# Shaping an antibody Fv against the Soj protein

The starting design was an antibody Fv set against a partly helical, partly looped surface of sporulation initiation inhibitor protein Soj, from Eubacteriales.

Target sequence: MCKVIAIANQKGGVAKTTTTINLGAGLAKSGKKVVLVDADPQRHLTMGLGFPKNLKVTLKSMMENIIMGLEFDPKEAILHHEEGVDLIPSNKLLAGMDMSLFTVEDREKVLKEYLDLLKDEYDYILIDCMPSLGVIGHTITN

Starting design: VH: QVQLKQSGPGLVQPSQSLSITCTVSGFSYDDYGVHWVRQSPGKGLEWLGVIGEGGYTRYNTPFTSRLSINKDNSKSQVFFKMNSLQSNDTAIYYCARVDFGRGILFQYWGQGTLVTVSA VL: DILLTQSPVILSVSPGERVSFSCRASQSVSNALHWYQQRTNGSPRLLIKYTNQLESGIPSRFSGSGSGTDFTLSINSVESEDIADYYCQQVRKRPLTFGAGTKLELK

A model of the two together, with the target as the first chain:
Amino acid sequence: MCKVIAIANQKGGVAKTTTTINLGAGLAKSGKKVVLVDADPQRHLTMGLGFPKNLKVTLKSMMENIIMGLEFDPKEAILHHEEGVDLIPSNKLLAGMDMSLFTVEDREKVLKEYLDLLKDEYDYILIDCMPSLGVIGHTITN
Amino acid sequence: QVQLKQSGPGLVQPSQSLSITCTVSGFSYDDYGVHWVRQSPGKGLEWLGVIGEGGYTRYNTPFTSRLSINKDNSKSQVFFKMNSLQSNDTAIYYCARVDFGRGILFQYWGQGTLVTVSA
Amino acid sequence: DILLTQSPVILSVSPGERVSFSCRASQSVSNALHWYQQRTNGSPRLLIKYTNQLESGIPSRFSGSGSGTDFTLSINSVESEDIADYYCQQVRKRPLTFGAGTKLELK
């Protein structure tokens, strides 16, 4: 059964990003299939794993495909990291989503719908998120 | 500023194919979705389909067998092709841009391409 | 497919009058209903998004209201530049659909 865990921190992004990386790497070393999701437009997780900050195919791309009802490859955004975890990266364009047109529930439904397409591939999905996205799964706060 | 400019032939013989190019300008390399809509006296405004930034598509069911939408991101161009045109396909054809993060909004429209199919 | 029925087909009014356009959906579209203006020989122009949100650059005399299946576009005080066709569009479910339009003309 895939577990979805959202990691949020009220004091800023550095502690939550470190927690996400360490938990993910630990689970991967114990033999679990893990994908980390960078849902923060500041891209701390993406850059913290050593990936470029200007990636074109990202979480935003996947959420847009869900919104538009396209038939797409949900794994297209997945990057493989040498620590044995996978990453769905962020870019700065994620901040361009106009929250005034969506309820909190609508945004969470789009992300959940996307992540549901990946649940058969992974034991754990860890989401490094701003608090405004933090109700999709179990939330761990510092 | 965002502009969508359409090009393509305006007169089509029955059973021929229609090709329209929609060129999008005024963006950096932000991703975008492009929808196609036609307007005819008989059916009014009619949604035809969409292509997303990654090249994935969705077509309105009556058109799935004869519609193909493709793109070239390096040229900021979207290509609309519809086969086997008949007289009831006479319409003004539009491309329209969906702005990411604002849901499904046709905020930007091309100028339209009048397509006439001989009866 | 979700059918959008606009009424009336034609509105004839004098400058300065208030006018309302009706759009009824065959099933609920929640708030996912937009309004467009189309002048003669022009492309559609977005006026109102998501039922009641005024698009940037649209005069404040335009407003929208409603929910679910019953929607209204209003012009507080009609001006001569408002002569156009007006369309509603739902974006709740594919295929995306439009109403047949209401023509606004001045007496």

Nothing here was measured; all structures and effects on binding are predictions. The prefixes H: and L: mark the antibody's heavy and light chains, each numbered sequentially, and unprefixed residues belong to the target.

In CDR-H2, H:Val50 and H:Tyr56 rested against Leu70, while H:Tyr56 also hydrogen-bonded to Glu76 and H:Arg58 to the Gly69 backbone. In CDR-H3, H:Phe100 lay across Lys60, Glu64 and Met97, and H:Ile104 met Ile67. Elsewhere, H:Asp31 formed a salt bridge with Lys60, L:Tyr50 covered Leu101, and L:Arg94 bonded to the Met68 backbone.

## Design 1: H:tyrosine 29 to arginine, H:glycine 33 to arginine, H:arginine 58 to lysine, H:isoleucine 104 to valine

These changes, spanning the heavy-chain CDRs, were predicted to diminish binding. No reliable pose emerged, leaving the new contacts unknown. Arginine may have crowded the space where H:Gly33 grazed Glu64 and Met68, but no single change could be blamed.

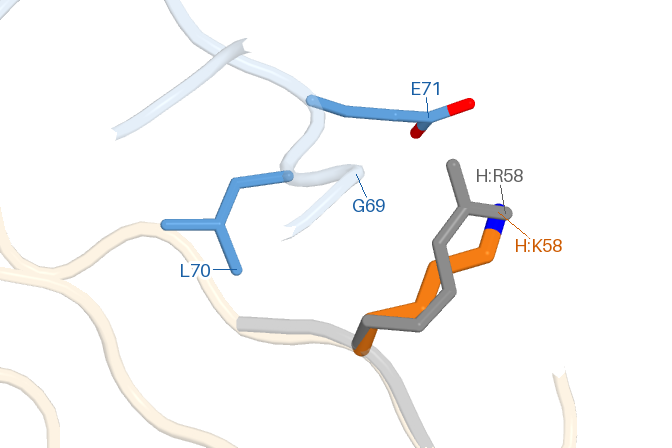
H:Arg58 to lysine near Gly69, Leu70 and Glu71, overlaid on the earlier pose, with the old side chain gray, the new one orange and target residues blue. Dashes in these pictures mark polar contacts in a single prediction; only those that persist from model to model count as bonds in the text.

## Design 2: H:phenylalanine 100 to asparagine

Computed binding went down with this CDR-H3 change, and the antibody's placement became uncertain. A small polar amide probably could not, by itself, replace the ring's broad packing against Lys60, Glu64 and Met97.

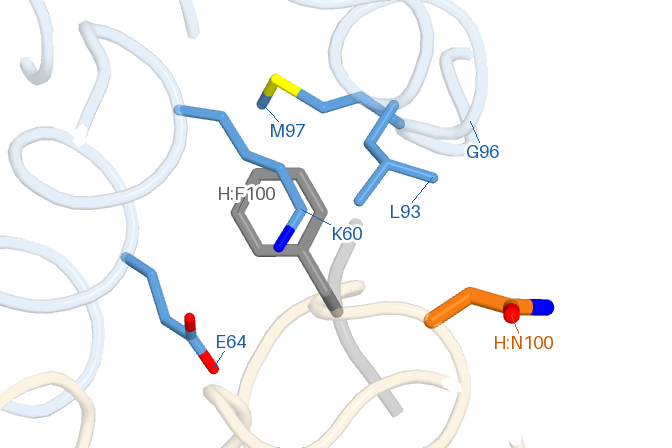
H:Phe100 to asparagine near Lys60, Glu64 and Met97, overlaid on the earlier pose.

## Design 3: H:phenylalanine 100 to asparagine, H:glycine 101 to leucine, L:glutamine 53 to tyrosine, L:arginine 94 to histidine

This combination outperformed the start in silico and became the running best. H:Asn100 made no lasting contact, but H:Leu101 packed against Glu64, replacing the glycine's backbone bond to Asp98. In CDR-L2, L:Tyr53 lay against Leu101, which glutamine had only brushed. In CDR-L3, L:His94 kept the bond to the Met68 backbone. The added packing may have offset the lost phenylalanine, though the credit belonged to the group.

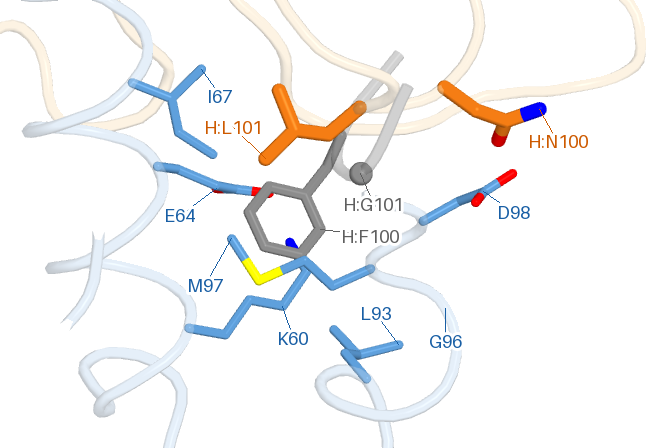
H:Gly101 to leucine and H:Phe100 to asparagine, with Lys60, Glu64, Met97 and Asp98.

## Design 4: H:arginine 58 to glutamate, H:isoleucine 104 to leucine

Predicted binding was sharply reduced relative to design 3, with no dependable pose. H:Arg58 had bonded to the Gly69 backbone and paired with Glu71; glutamate cannot donate that bond and would likely repel the acid. Leucine also altered the shape that had fitted Ile67 and Met68, so either change could have contributed.

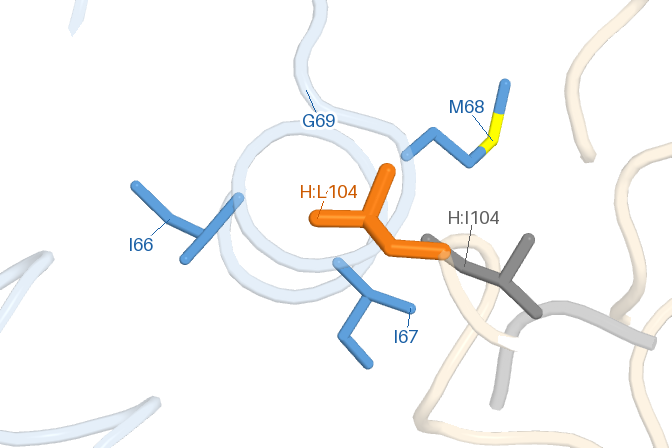
H:Ile104 to leucine, with Ile67, Met68 and Gly69.

## Design 5: H:glycine 103 to tyrosine, H:isoleucine 104 to tyrosine

This CDR-H3 pair was expected to hurt badly, and the complex could not be modelled with confidence. H:Gly103 had skimmed Ile67 and Phe102, while H:Ile104 had nestled against Ile67 and Met68. Adjacent aromatic rings may have been too bulky there.

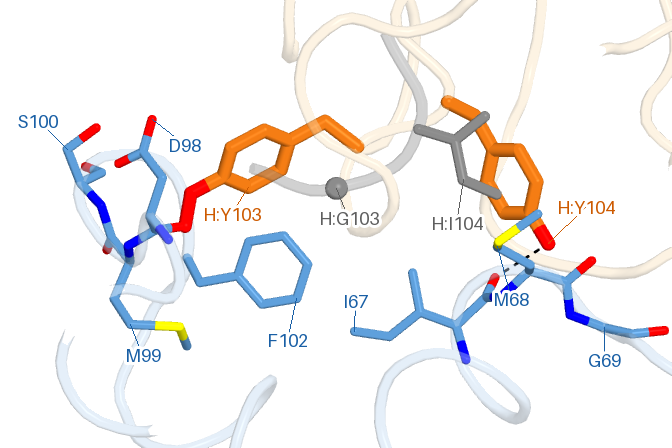
H:Gly103 and H:Ile104 to tyrosine, with Ile67, Met68 and Phe102.

## Design 6: H:glycine 52 to asparagine, H:tyrosine 56 to asparagine, H:arginine 58 to lysine, L:tyrosine 53 to serine

The design greatly underperformed the running best in silico and lacked a trustworthy pose. It removed the rings that had covered Leu70, Phe72 and Leu101, altered the partner of Gly69 and Glu71, and added a side chain near Met68. Small polar residues were plausibly poor substitutes on such hydrophobic surfaces.

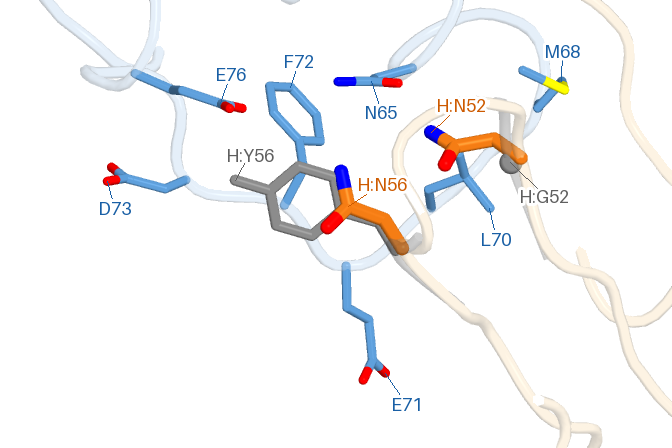
H:Tyr56 and H:Gly52 to asparagine near Met68, Leu70, Phe72 and Glu76, overlaid on the earlier pose.

## Design 7: L:histidine 94 to arginine

Computed binding fell steeply when this CDR-L3 position reverted, and the pose became doubtful. Histidine therefore mattered within design 3. Its compact ring may have suited the Met68 backbone and Gly69 better, but arginine had made the same contacts in the start, so contacts alone did not explain the difference.

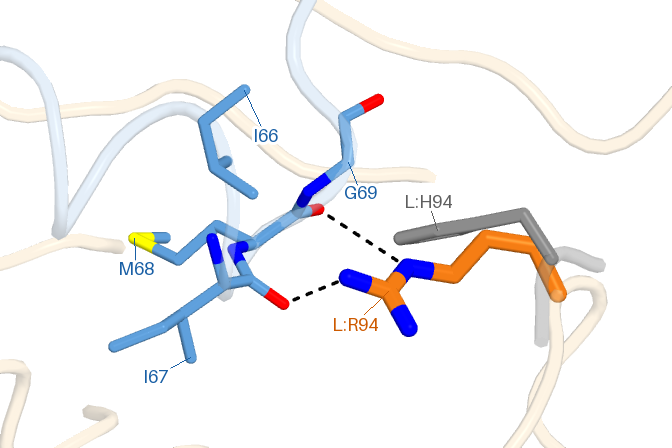
L:His94 to arginine, with Ile67, Met68 and Gly69.

## Design 8: H:glycine 54 to leucine

This CDR-H2 change was predicted to boost binding over design 3, giving a new running best. Glycine had made no persistent contact, whereas leucine reached Val57, probably burying nonpolar surface that had gone unused. H:Tyr56 also gained packing against Glu71, and H:Leu101 against Ile67.

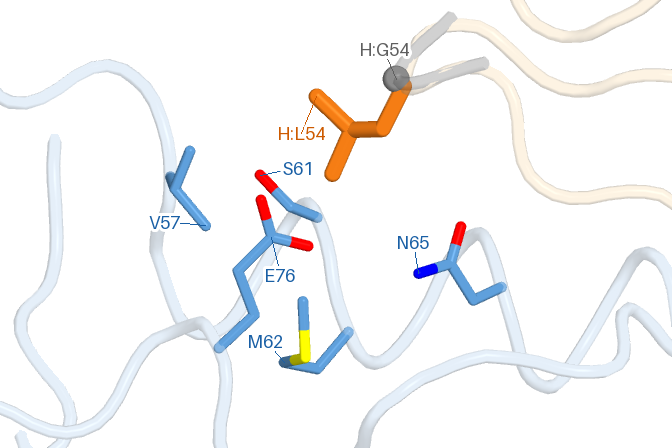
H:Gly54 to leucine, with Val57, Ser61 and Asn65.

## Design 9: H:threonine 57 to tyrosine, L:asparagine 31 to tyrosine

Predicted binding was reduced compared with design 8. In CDR-L1, L:Tyr31 gave up asparagine's bond to the Leu101 backbone but packed against Phe102, Thr103 and Asp106, with new hydrogen bonds. However, H:Tyr57 lost threonine's backbone bond to Glu71, and H:Leu101 left Ile67. Gains at one edge apparently failed to repay losses elsewhere.

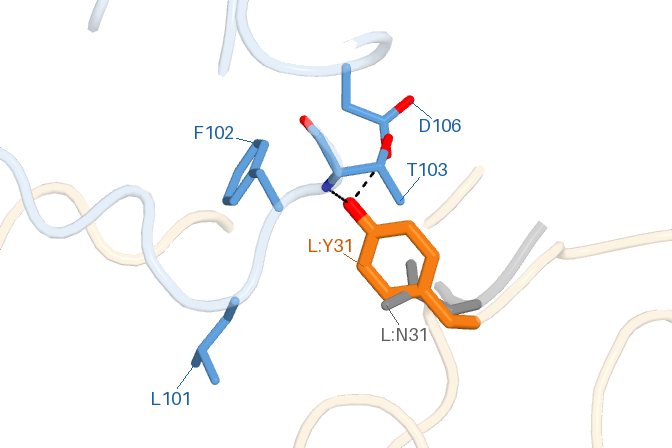
L:Asn31 to tyrosine, with Leu101, Phe102, Thr103 and Asp106.

## Design 10: H:leucine 101 to proline, H:isoleucine 104 to tyrosine

Together these changes were expected to hurt severely. H:Pro101 still met Glu64 and Ile67, and H:Tyr104 traded packing on Ile67 for a bond to its backbone. Meanwhile H:Arg102 lost its salt bridge with Asp98, and L:Tyr53 left Leu101. Proline's rigidity or tyrosine's bulk may have disturbed CDR-H3 and its neighbors.

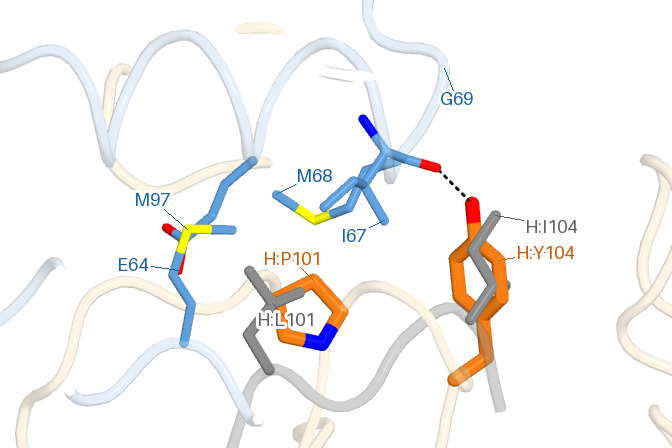
H:Leu101 to proline and H:Ile104 to tyrosine, with Glu64, Ile67 and Met68.

## Design 11: H:leucine 54 to glutamine, H:leucine 101 to valine, L:tyrosine 53 to isoleucine, L:histidine 94 to arginine

Computed binding dropped far below the running best. H:Gln54 exchanged Val57 packing for a hydrogen bond to Asn65, and the shorter H:Val101 lost Glu64 and Ile67, only grazing Gly96. L:Ile53 retained Leu101, but L:Arg94 lacked the bond to the Met68 backbone. Lost packing and the arginine, already costly in design 7, were both plausible causes.

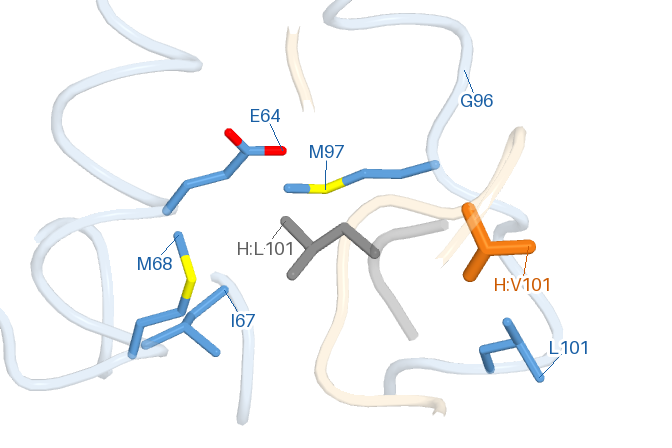
H:Leu101 to valine, with Glu64, Ile67 and Gly96.

## Design 12: H:arginine 102 to glutamine

Predicted binding was essentially unchanged, and design 8 remained the running best. The salt bridge from CDR-H3 to Asp98 gave way to packing against Leu101, while H:Leu101 picked up Met97. Either the charge pair contributed little, as is common near solvent, or the new packing made up for it.

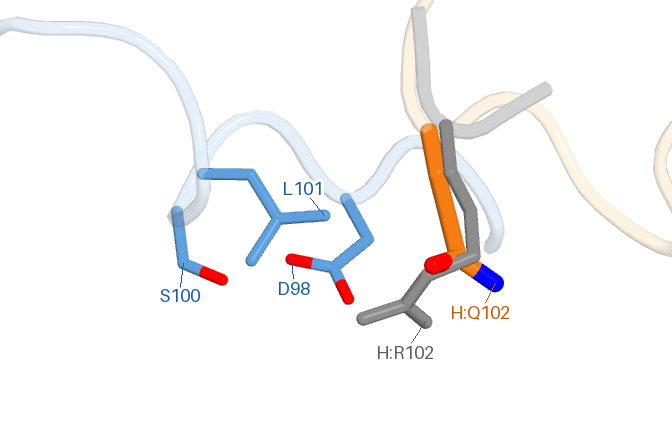
H:Arg102 to glutamine, with Asp98, Ser100 and Leu101.

## Design 13: H:tyrosine 29 to arginine, H:arginine 102 to histidine, H:glycine 103 to tyrosine, L:tyrosine 50 to glutamine

This set underperformed design 8 in silico. H:Arg29 stayed clear of the target, H:His102 lost the Asp98 salt bridge, and H:Tyr103 reached Leu101. L:Gln50 kept Leu101 but released Phe102, while H:Ile104 lost Met68 and L:Arg92 lost its pairing with Asp106. Poorer coverage of the hydrophobic residues may have outweighed the added ring.

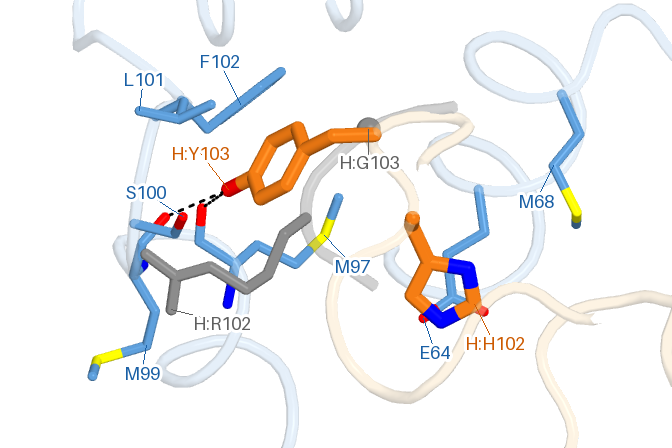
H:Arg102 to histidine and H:Gly103 to tyrosine near Met68, Leu101 and Phe102, with the old binder overlaid on the new pose.

## Design 14: H:glutamate 53 to asparagine, H:tyrosine 56 to lysine

These CDR-H2 changes were predicted to diminish binding. H:Asn53 removed a negative charge near Glu64, and H:Lys56 formed a salt bridge with Glu76, but it kept only Leu70 from the ring's broad footprint. The pose shifted, bringing H:Asp31 near Glu64 and breaking salt bridges to Asp98 and Asp106. Local charge matching seemed not to compensate.

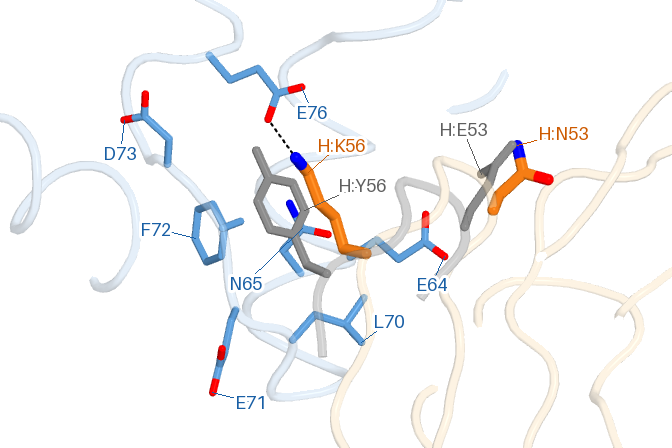
H:Tyr56 to lysine and H:Glu53 to asparagine, with Glu64, Leu70, Phe72 and Glu76.

## Design 15: L:tyrosine 50 to isoleucine

Computed binding went down with this CDR-L2 change. Isoleucine covered Leu101 and Phe102 as tyrosine had, so the direct contacts offered no explanation. The cost may have arisen in the heavy chain, where H:Val98 gained Met68 but contacts with Glu64, Glu71 and Asp98 disappeared.

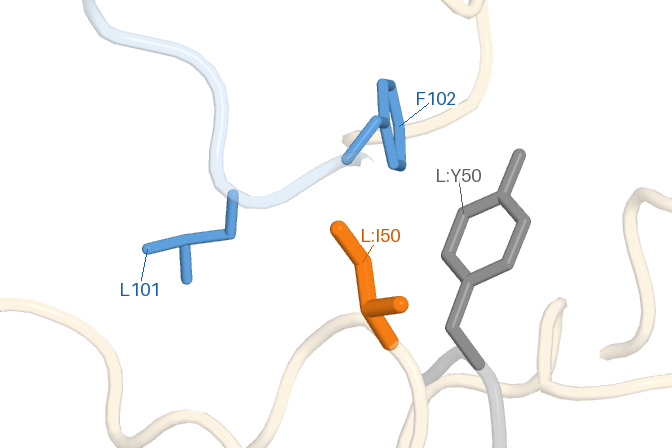
L:Tyr50 to isoleucine, with Leu101 and Phe102.

## Design 16: H:tyrosine 29 to leucine, L:tyrosine 50 to isoleucine

Predicted binding was greatly improved over design 8, making this the running best. L:Ile50 again covered Leu101 and Phe102, and H:Leu29, like the tyrosine before it, had no stable target contact. Its CDR-H1 neighbors gained some: H:Asp30 met Lys56, while H:Asp31 met Leu93 and formed a backbone hydrogen bond with Lys60. H:Tyr56 and H:Leu101 gave up some packing.

Only H:Leu29 separated this design from design 15, so it accounted for the difference, perhaps by reseating CDR-H1. Whether it needed L:Ile50 was untested.

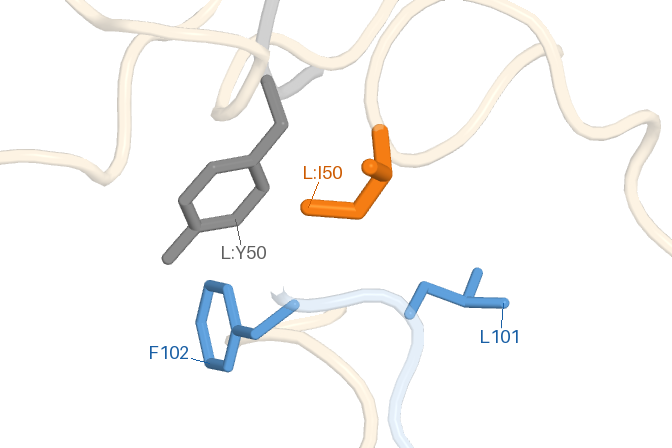
L:Tyr50 to isoleucine, with Leu101 and Phe102.

## Design 17: H:glycine 103 to leucine, L:tyrosine 53 to leucine

Against design 16, this pair was predicted to diminish binding substantially. H:Leu103 packed against Leu101 and Phe102, and L:Leu53 kept Leu101. Yet H:Asn100, which in design 16 had bonded to Glu64 and packed against it and Ile67, lost those contacts. Filling the glycine's space may have displaced CDR-H3, although the two changes were not separated.

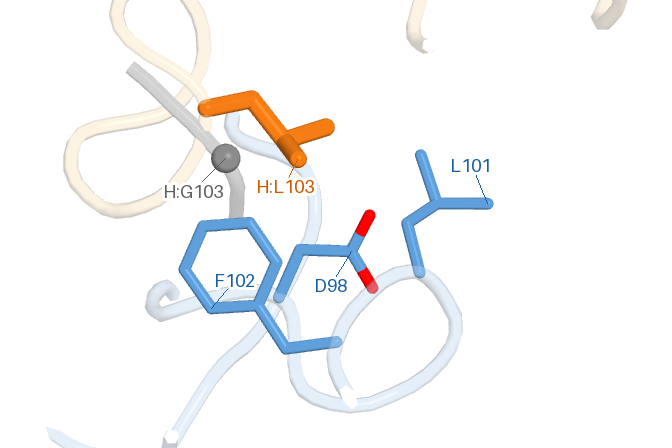
H:Gly103 to leucine, with Asp98, Leu101 and Phe102.

## What the predictions favor against Soj

Design 16 was the best overall, with a confidently modelled interface and predicted binding far above the start. It carried H:Leu29, H:Leu54, H:Asn100, H:Leu101, L:Ile50, L:Tyr53 and L:His94.

Final design: VH: QVQLKQSGPGLVQPSQSLSITCTVSGFSLDDYGVHWVRQSPGKGLEWLGVIGELGYTRYNTPFTSRLSINKDNSKSQVFFKMNSLQSNDTAIYYCARVDNLRGILFQYWGQGTLVTVSA VL: DILLTQSPVILSVSPGERVSFSCRASQSVSNALHWYQQRTNGSPRLLIKITNYLESGIPSRFSGSGSGTDFTLSINSVESEDIADYYCQQVRKHPLTFGAGTKLELK

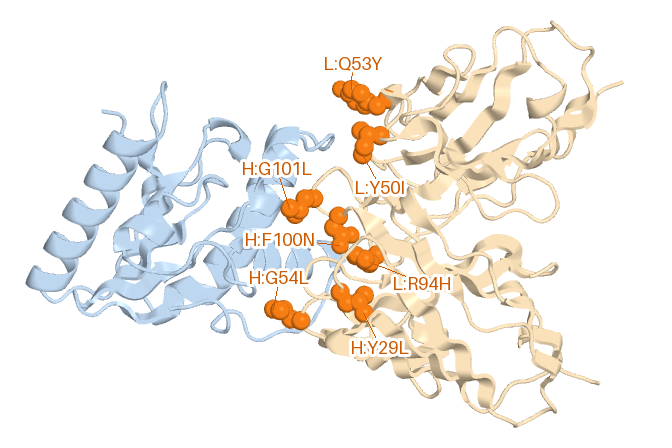
The final complex, with the target pale blue, the binder pale orange and side chains differing from the start as orange spheres.

The predictions favored nonpolar cover for the target's hydrophobic patches: H:Leu54 at Val57, aromatic H:Tyr56 at Leu70 and Phe72, H:Leu101 by Met97, H:Ile104 at Ile67 and Phe102, and L:Ile50 with L:Tyr53 at Leu101. Around Ile67 to Gly69, hydrogen-bond donors, L:His94 and H:Arg58, engaged the backbone, while H:Asn100 bonded to Glu64. At the rim, H:Asp30 and H:Glu53 paired with Lys56 and Lys60, and L:Arg92 with Asp106. The charge at H:102 appeared dispensable when tested in design 8.

Context mattered. H:Asn100 and L:Ile50 each hurt predicted binding alone but belonged to improved combinations, and H:Leu29 apparently acted indirectly. The predictions argued against returning arginine to L:94. More tentatively, since these changes always came with others, they discouraged enlarging H:Gly103, replacing H:Ile104 or H:Arg58, and trading the packing of H:Tyr56 or H:Leu54 for a polar contact.